The target is a DUF4253 domain-containing protein from Spirosoma, possibly a single domain of it.

Target sequence: MVYCREIYFESYPPSIEKIVERVGQRTGIKVTYLADKWLLTNPANIADFFSLYPDEANTITLLNEGEVTDLLRATLYTLLEMGGYYSEWTC

Starting nanobody (VHH), numbered sequentially along its chain, as is the target: QVQLAESGGGLVQPGGSLRLSCSASGGTDDLLQEGWYRQAPGKQRELVASIVDEGPSVTNYADSVKGRFTISRDNVEKRVYLEMNNLKPEDTAVYYCNALDVFSQYWGQGTQVTVSS

Co-folded model of the target and the binder:
Amino acid sequence: MVYCREIYFESYPPSIEKIVERVGQRTGIKVTYLADKWLLTNPANIADFFSLYPDEANTITLLNEGEVTDLLRATLYTLLEMGGYYSEWTC
Amino acid sequence: QVQLAESGGGLVQPGGSLRLSCSASGGTDDLLQEGWYRQAPGKQRELVASIVDEGPSVTNYADSVKGRFTISRDNVEKRVYLEMNNLKPEDTAVYYCNALDVFSQYWGQGTQVTVSS
């Protein structure tokens, strides 16, 4: 099943690089990008990954095809701390 | 399943104050964020204020309400408050309590706030 969340920001959203940096600070995990996509992975658990990308209308989209994990939760908390909130519209 | 209920709306003069309250019940232990949204006639619903449930309580505000509105949370009573000061006619709207967890958003039924002379 696909898990998809659009996180809306009142102004320009933070860059993916800043988000990943903050997630690393929160978790203590060295989160990495894989391939030439915006994929976030946990080196300690290869099943713990998801897509994170900027979208139209000041949104950041989080897409995961697996179970909700600690890394995904930490990323959601990080986006919310940075001023994000759920969009009225769902993907 | 989380259930939300707002209270505290009403009619107030410009420059006045109101305090909205939102009670939450059900499976509230996994909430990530609570917030207040508002919707004026003919407009889309917009964020007013949000508060994050983890760590130091990080708050965020719409630019139009910064310095006038304060969101807070009582974790013992499972209540979220919006203190609204120096109210203006443009603050007139239905105010909705919102909460979210990883899977879902939850909405209250809304409470009317009217700022008029």

All structures and binding outcomes here were computed, and none was measured in an experiment.

## Design 1: Phe103 to Leu

In the starting nanobody's CDR3, Phe103 rested against the target's Val68 and formed a backbone hydrogen bond with its Arg5. With Leu in its place, predicted binding was weaker. The model could not place the variant with confidence, so there were no new contacts to assess. The smaller side chain may have covered the surface around Val68 less well than the flat aromatic ring. The starting sequence remained the current lead.

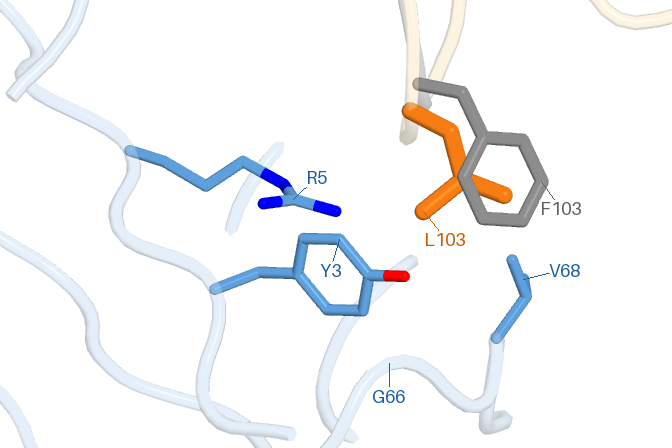
Phe103 to Leu beside the target's Tyr3, Arg5 and Val68, with the old side chain in gray, the new one in orange and target residues in blue. Here and below, any dashes link polar atoms that lie close in one sampled model; the text goes by what most predictions agree on, which may be fewer bonds.

## Design 2: Asp53 to Asn and Leu100 to Val

The binder's Asp53, in CDR2, only grazed the target's Tyr77, while Leu100, in CDR3, lay against Tyr86 on a target strand. The modelled interface improved, and this design became the current lead. Asn53 made no consistent contact with the target, and Val100 kept the packing on Tyr86. Valine's preference for an extended backbone may have suited CDR3, or losing a negative charge may have helped, but the two substitutions were not tested separately.

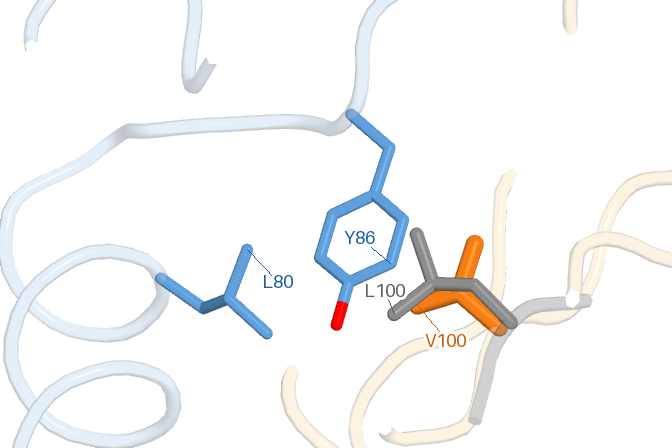
Leu100 to Val, shown with the target's Leu80 and Tyr86.

## Design 3: Val102 to Pro and Ser104 to Phe

Val102 of CDR3 nestled among the target's Tyr3, Val68, Arg73 and Leu76 and made backbone hydrogen bonds to Tyr3 and Arg5. Nearby, the binder's Ser104 brushed the target's Arg5 and Tyr86. Together the substitutions were predicted to be very harmful, and both were dropped. No reliable binding pose emerged. Proline has no backbone amide hydrogen and could have disrupted the bonding to the target's strand, although the bulky Phe104 may also have contributed.

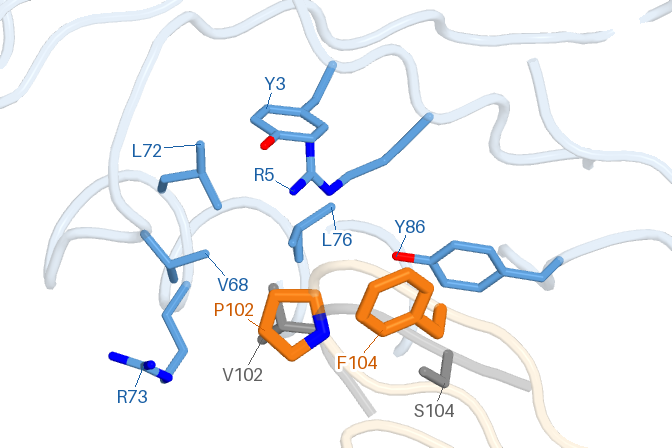
Val102 to Pro and Ser104 to Phe, among target residues including Tyr3, Arg5, Val68, Leu76 and Tyr86.

## Design 4: Asp101 to Pro

Asp101 in CDR3 engaged the target through a backbone hydrogen bond to Tyr86. The proline variant was expected to be a much weaker binder than the current lead and was discarded. Its position on the target was uncertain. Proline restricts the main chain as well as removing its hydrogen bond donor, so it probably disturbed the way CDR3 lined up with the Tyr86 strand.

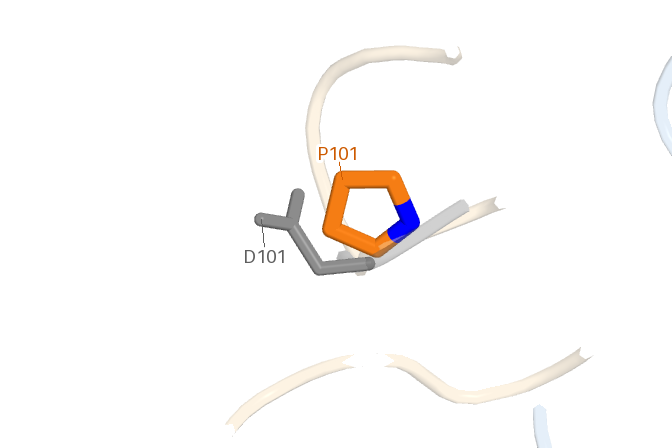
Asp101 to Pro, with no target residue close enough to be drawn.

## Design 5: Val52 to Leu and Ser104 to Val

Val52 of CDR2 sat against Tyr77, Leu80 and Glu81 on a target helix, and the binder's Ser104 lay at the margin of the target's Arg5 and Tyr86. Predicted binding was essentially unchanged, so the current lead was kept. Leu52 touched the same helix residues, and Val104 only skimmed Arg5. The helix face apparently had room for a somewhat larger aliphatic side chain without rewarding it, though opposing effects of the two substitutions could not be excluded.

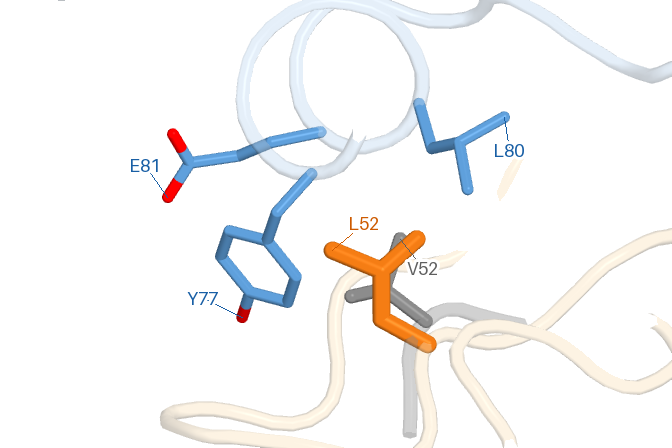
Val52 to Leu against the target's Tyr77, Leu80 and Glu81.

## Design 6: Gln33 to Glu and Ser104 to Gly

In CDR1, Gln33 leaned on the target's Leu80 and hydrogen bonded to the backbone of its Gly84. Ser104 of CDR3 had only its glancing contacts with the target's Arg5 and Tyr86. The modelled interface deteriorated sharply, and neither substitution was retained. The model found no convincing arrangement of the complex. Glu may have put a poorly solvated charge beside Leu80, and Gly may have loosened CDR3. Either or both could have been responsible.

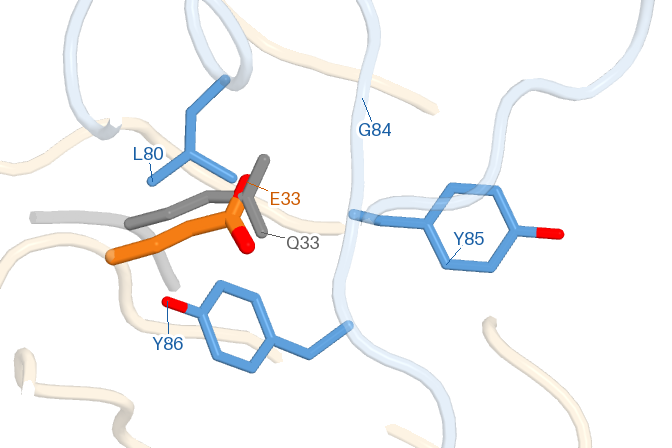
Gln33 to Glu near the target's Leu80, Gly84, Tyr85 and Tyr86.

## Design 7: Ser104 to Asn

Here the binder's Ser104, still on the fringe of the target's Arg5 and Tyr86, was changed alone. The substitution was predicted to be helpful and was carried into the current lead. Asn104 touched those same residues just as lightly, so its own contacts did not explain the gain. A backbone hydrogen bond appeared elsewhere, between the binder's Asp30 and the target's Arg73, which may have reflected a small shift in how the loops settled.

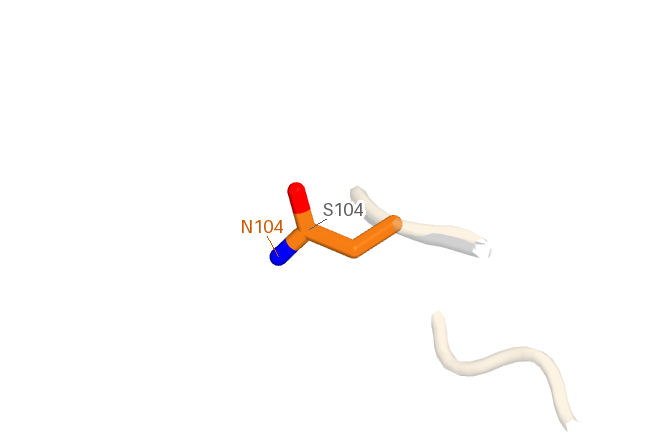
Ser104 to Asn, with no target residue near enough to appear.

## Design 8: Gln33 to Ala and Val58 to Thr

Gln33 of CDR1 still contacted the target's Leu80 and the backbone of Gly84, while Val58 of CDR2 rested on the target's Glu81. Predicted binding was stronger with this pair, making it the current lead.

Ala33 gave up the hydrogen bond and scarcely reached Leu80, and Thr58 stayed against Glu81. The binder's framework residue Asn60 gained a hydrogen bond to the backbone of Leu80, while backbone bonds from the binder's Asp30 to Arg73 and from its Leu31 to Tyr77 were lost. A smaller residue at 33 may have let the nanobody reseat on the helix, and a hydroxyl at 58 may have suited the acidic neighbor. Neither could be credited alone, but the Gln33 hydrogen bond was evidently dispensable.

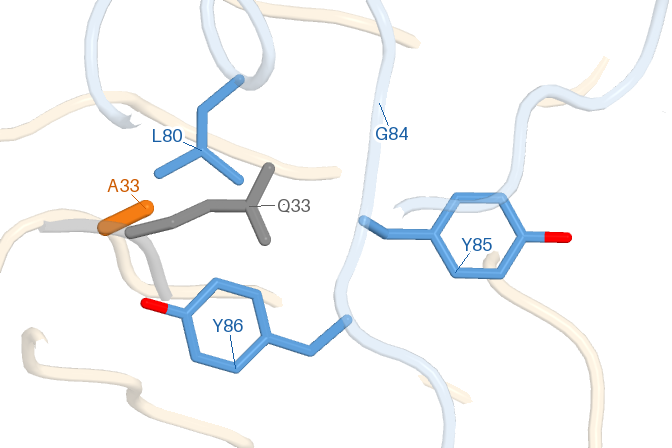
Gln33 to Ala, shown with the target's Leu80, Gly84, Tyr85 and Tyr86.

## Design 9: Leu32 to Phe and Phe103 to Val

Leu32 of CDR1 fitted against Leu76, Tyr77 and Leu80 on the target helix. Phe103 of CDR3 covered the target's Tyr3 and Val68 and bonded to Arg5 through its backbone. This design was expected to be a far weaker binder and was set aside. It yielded no trustworthy pose. Phe32 may have crowded the helix, while Val103 again removed the aromatic ring, as in Design 1.

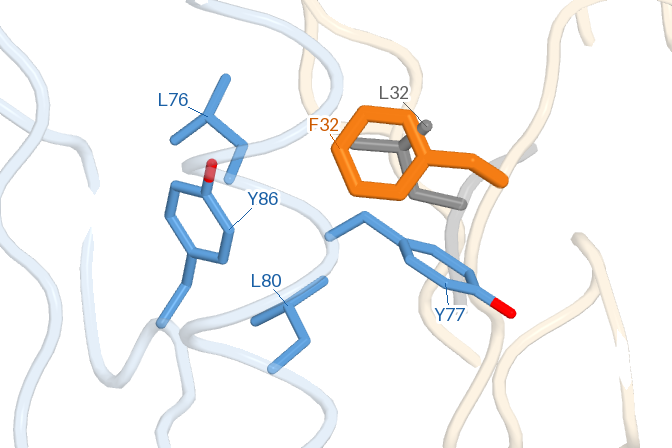
Leu32 to Phe beside the target's Leu76, Tyr77, Leu80 and Tyr86.

## Design 10: Thr58 to Trp and Gln105 to Gly

Thr58 in CDR2 touched the target's Glu81. Gln105 in CDR3 lay along the target's Tyr86 and hydrogen bonded to the backbone of Ser87. Predicted binding fell steeply, leaving the current lead in place. The variant could not be positioned reliably. Gly would have removed the side chain that met the strand, and Trp may have been too large for a site that had held Val and Thr. Their separate costs were unknown.

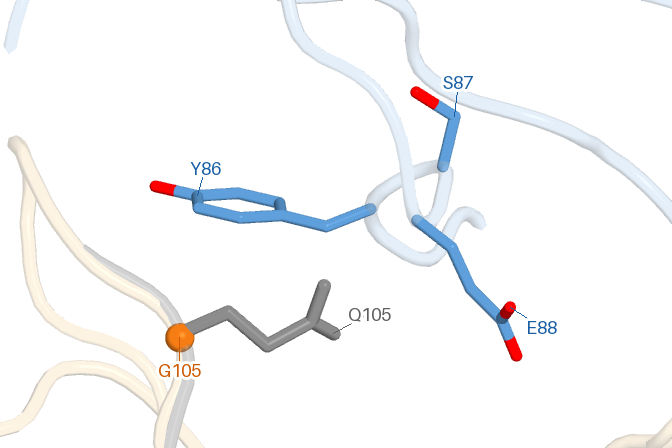
Gln105 to Gly near the target's Tyr86, Ser87 and Glu88, with the variant laid onto the earlier design's pose.

## Design 11: Gln105 to Tyr

The binder's Gln105, with its contacts to the target's Tyr86 and Ser87, was next replaced by itself. The modelled interface deteriorated greatly, and the substitution was rejected. Tyr105 lay against the target's Glu88 and hydrogen bonded to that residue's backbone, abandoning both earlier partners. This suggested that the slender, flexible glutamine held CDR3 to the strand in a way that new contacts on the adjoining loop could not replace.

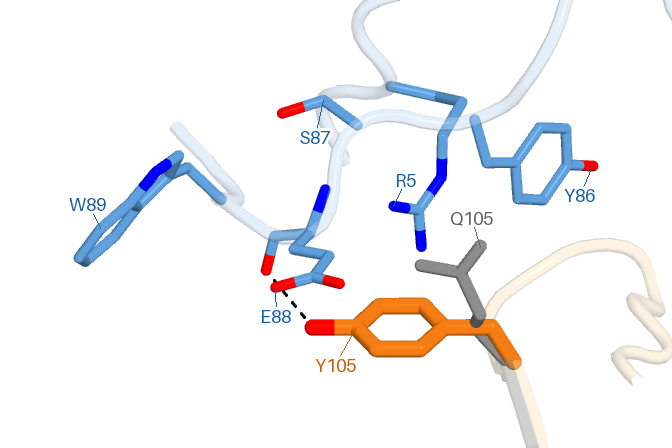
Gln105 to Tyr, with target residues including Tyr86, Ser87 and Glu88.

## Design 12: Leu32 to Pro

Leu32 was CDR1's hydrophobic contact with the target's Leu76, Tyr77 and Leu80. Proline there was predicted to be severely harmful and was not kept. No well-defined complex was obtained. The short ring probably could not reach across the patch that leucine filled, and it may also have reshaped the loop.

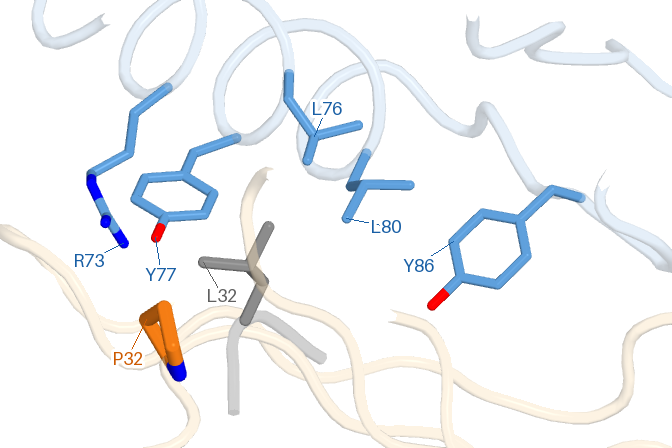
Leu32 to Pro near the target's Arg73, Leu76, Tyr77, Leu80 and Tyr86.

## Design 13: Val100 to His

Val100 of CDR3 sat against the ring of the target's Tyr86. With His at this position, predicted binding was much weaker, and the current lead stood. The model did not settle on a dependable pose. Since both Leu and Val had been accommodated, the site probably favored an aliphatic side chain over a rigid, polar ring.

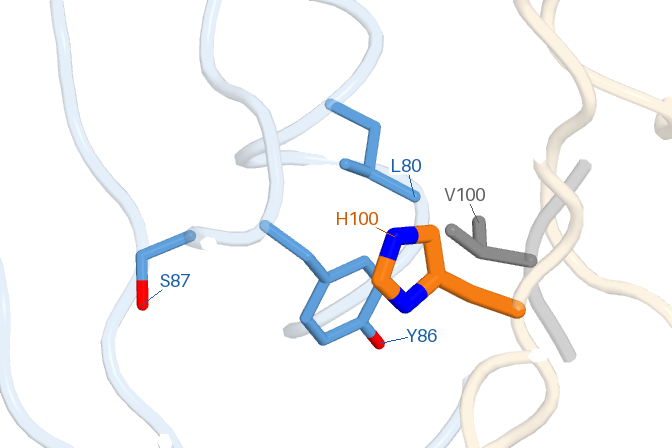
Val100 to His, shown with the target's Leu80, Tyr86 and Ser87.

## Design 14: Glu54 to Trp

Glu54 in CDR2 formed a salt bridge with the target's Arg26 and touched its Tyr77. The tryptophan variant was expected to be a stronger binder and took over as the current lead. Trp54 spread across the target's Arg26, Ala74, Tyr77, Thr78 and Glu81 and made a backbone hydrogen bond with Arg26. The broad indole likely buried enough of this helical surface to outweigh the salt bridge, since exposed ion pairs often contribute little in water.

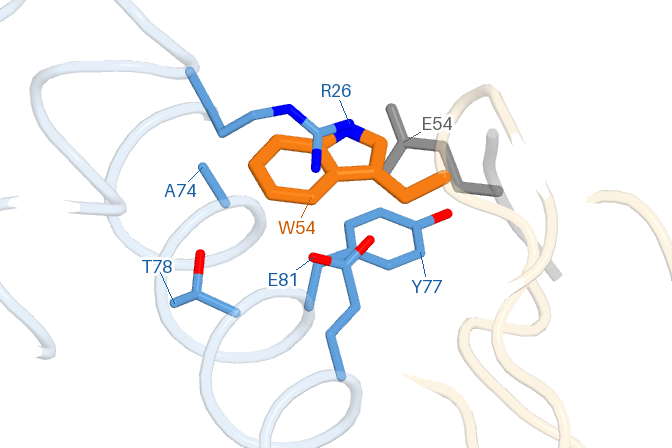
Glu54 to Trp among the target's Arg26, Ala74, Tyr77, Thr78 and Glu81.

## Design 15: Asn53 to Leu and Phe103 to Leu

Asn53 of CDR2 made only slight contact with the target's Tyr77. Phe103 of CDR3 rested on the target's Tyr3 and Val68, with its backbone bonded to Arg5. The modelled interface deteriorated, and the pair was not adopted.

Leu53 had no lasting target contact, and Leu103 preserved the partners of Phe103. However, the binder's Trp54 lost its packing against Arg26, Ala74 and Thr78. Leu53 may have shifted its neighbor, but Leu103 had already lowered predicted binding by itself in Design 1, so both substitutions remained suspect.

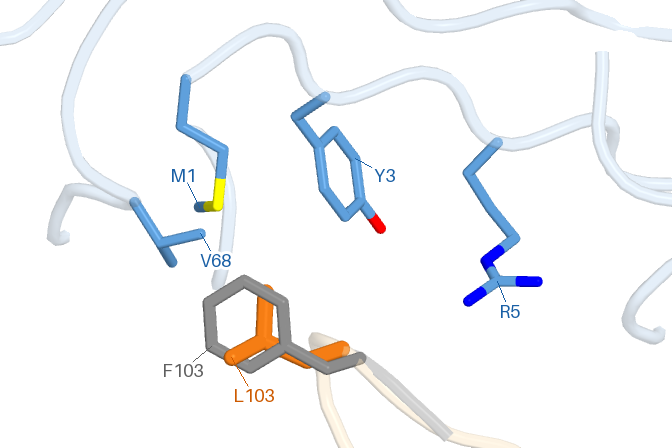
Phe103 to Leu beside the target's Met1, Tyr3, Arg5 and Val68.

## Design 16: Trp54 to Leu

The binder's Trp54 spanned the target's Arg26, Ala74, Tyr77, Thr78 and Glu81, with a backbone hydrogen bond to Arg26. Leu was predicted to be harmful, so tryptophan stayed. Leu54 retained only the contact with Tyr77. Taken with the earlier Glu, this implied that the site rewarded the size and flat shape of the indole, and that hydrophobicity alone was insufficient.

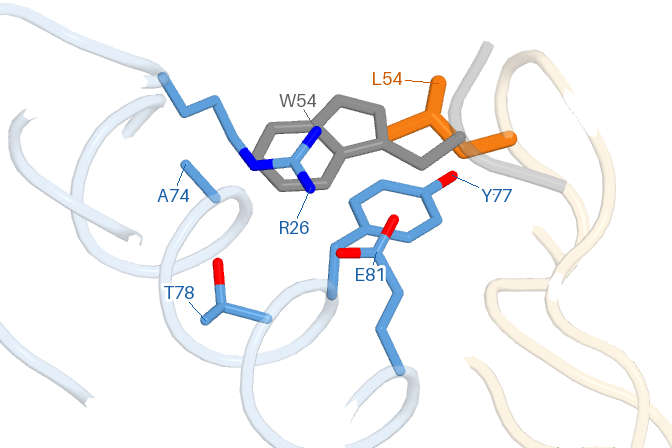
Trp54 to Leu, shown with the target's Arg26, Ala74, Tyr77, Thr78 and Glu81.

## Design 17: Val100 to Thr and Val102 to Ala

In CDR3, Val100 touched the target's Tyr86. Val102 filled the space among the target's Tyr3, Val68, Arg73 and Leu76 and made backbone hydrogen bonds to Tyr3 and Tyr86. Predicted binding was far weaker, and both valines were retained. The variant's placement was unresolved. Thr would have brought a hydroxyl into a nonpolar contact, and Ala would have left the neighboring space underfilled, but the loss could not be divided between them.

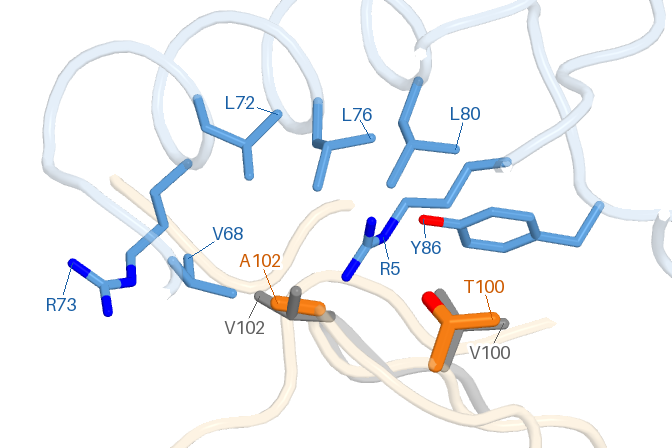
Val100 to Thr and Val102 to Ala, among target residues including Val68, Arg73, Leu76, Leu80 and Tyr86.

## The resulting nanobody

Design 14 was the best overall. It carried Gln33 to Ala, Asp53 to Asn, Glu54 to Trp, Val58 to Thr, Leu100 to Val and Ser104 to Asn. Its interface was modelled with confidence, and it was expected to be a much stronger binder than the starting nanobody.

Final sequence: QVQLAESGGGLVQPGGSLRLSCSASGGTDDLLAEGWYRQAPGKQRELVASIVNWGPSTTNYADSVKGRFTISRDNVEKRVYLEMNNLKPEDTAVYYCNAVDVFNQYWGQGTQVTVSS

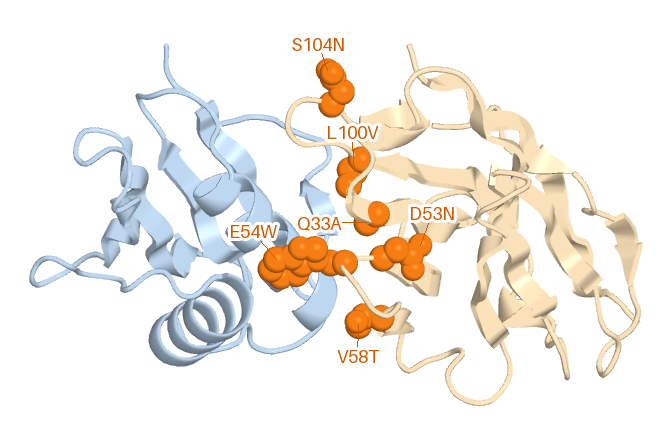
The final complex, with the target in pale blue, the binder in pale orange and side chains that differ from the start as orange spheres.

## What the predictions favored

On the target's helical face around Leu76, Tyr77, Leu80 and Glu81, the predictions favored Leu at binder position 32, Val or Leu at 52, and a large aromatic Trp at 54 reaching toward Arg26. Ala33 and Thr58 were favored as a pair, as were Asn53 and Val100.

Along the target's strands, they favored a CDR3 able to form backbone hydrogen bonds with Tyr3, Arg5 and Tyr86, with an aliphatic residue at 100, Val at 102, Phe at 103 and Gln at 105. Asn was preferred to Ser at the peripheral position 104. The framework completed the modelled interface, though it was never varied: the binder's Tyr37 and Leu47 met Tyr85, its Asn60 met Leu80 and Gly83, and its Arg45 and Trp107 met Glu88, the arginine through a salt bridge.

Single substitutions argued against Pro at binder positions 32 and 101, His at 100, Leu at 54 or 103, and Tyr at 105. With less certainty, because they were tested only in pairs, the predictions also discouraged extra bulk at 32 or 58, a negative charge at 33, Leu at 53, Thr at 100, Pro or Ala at 102, Val at 103, Phe at 104, and Gly at 104 or 105.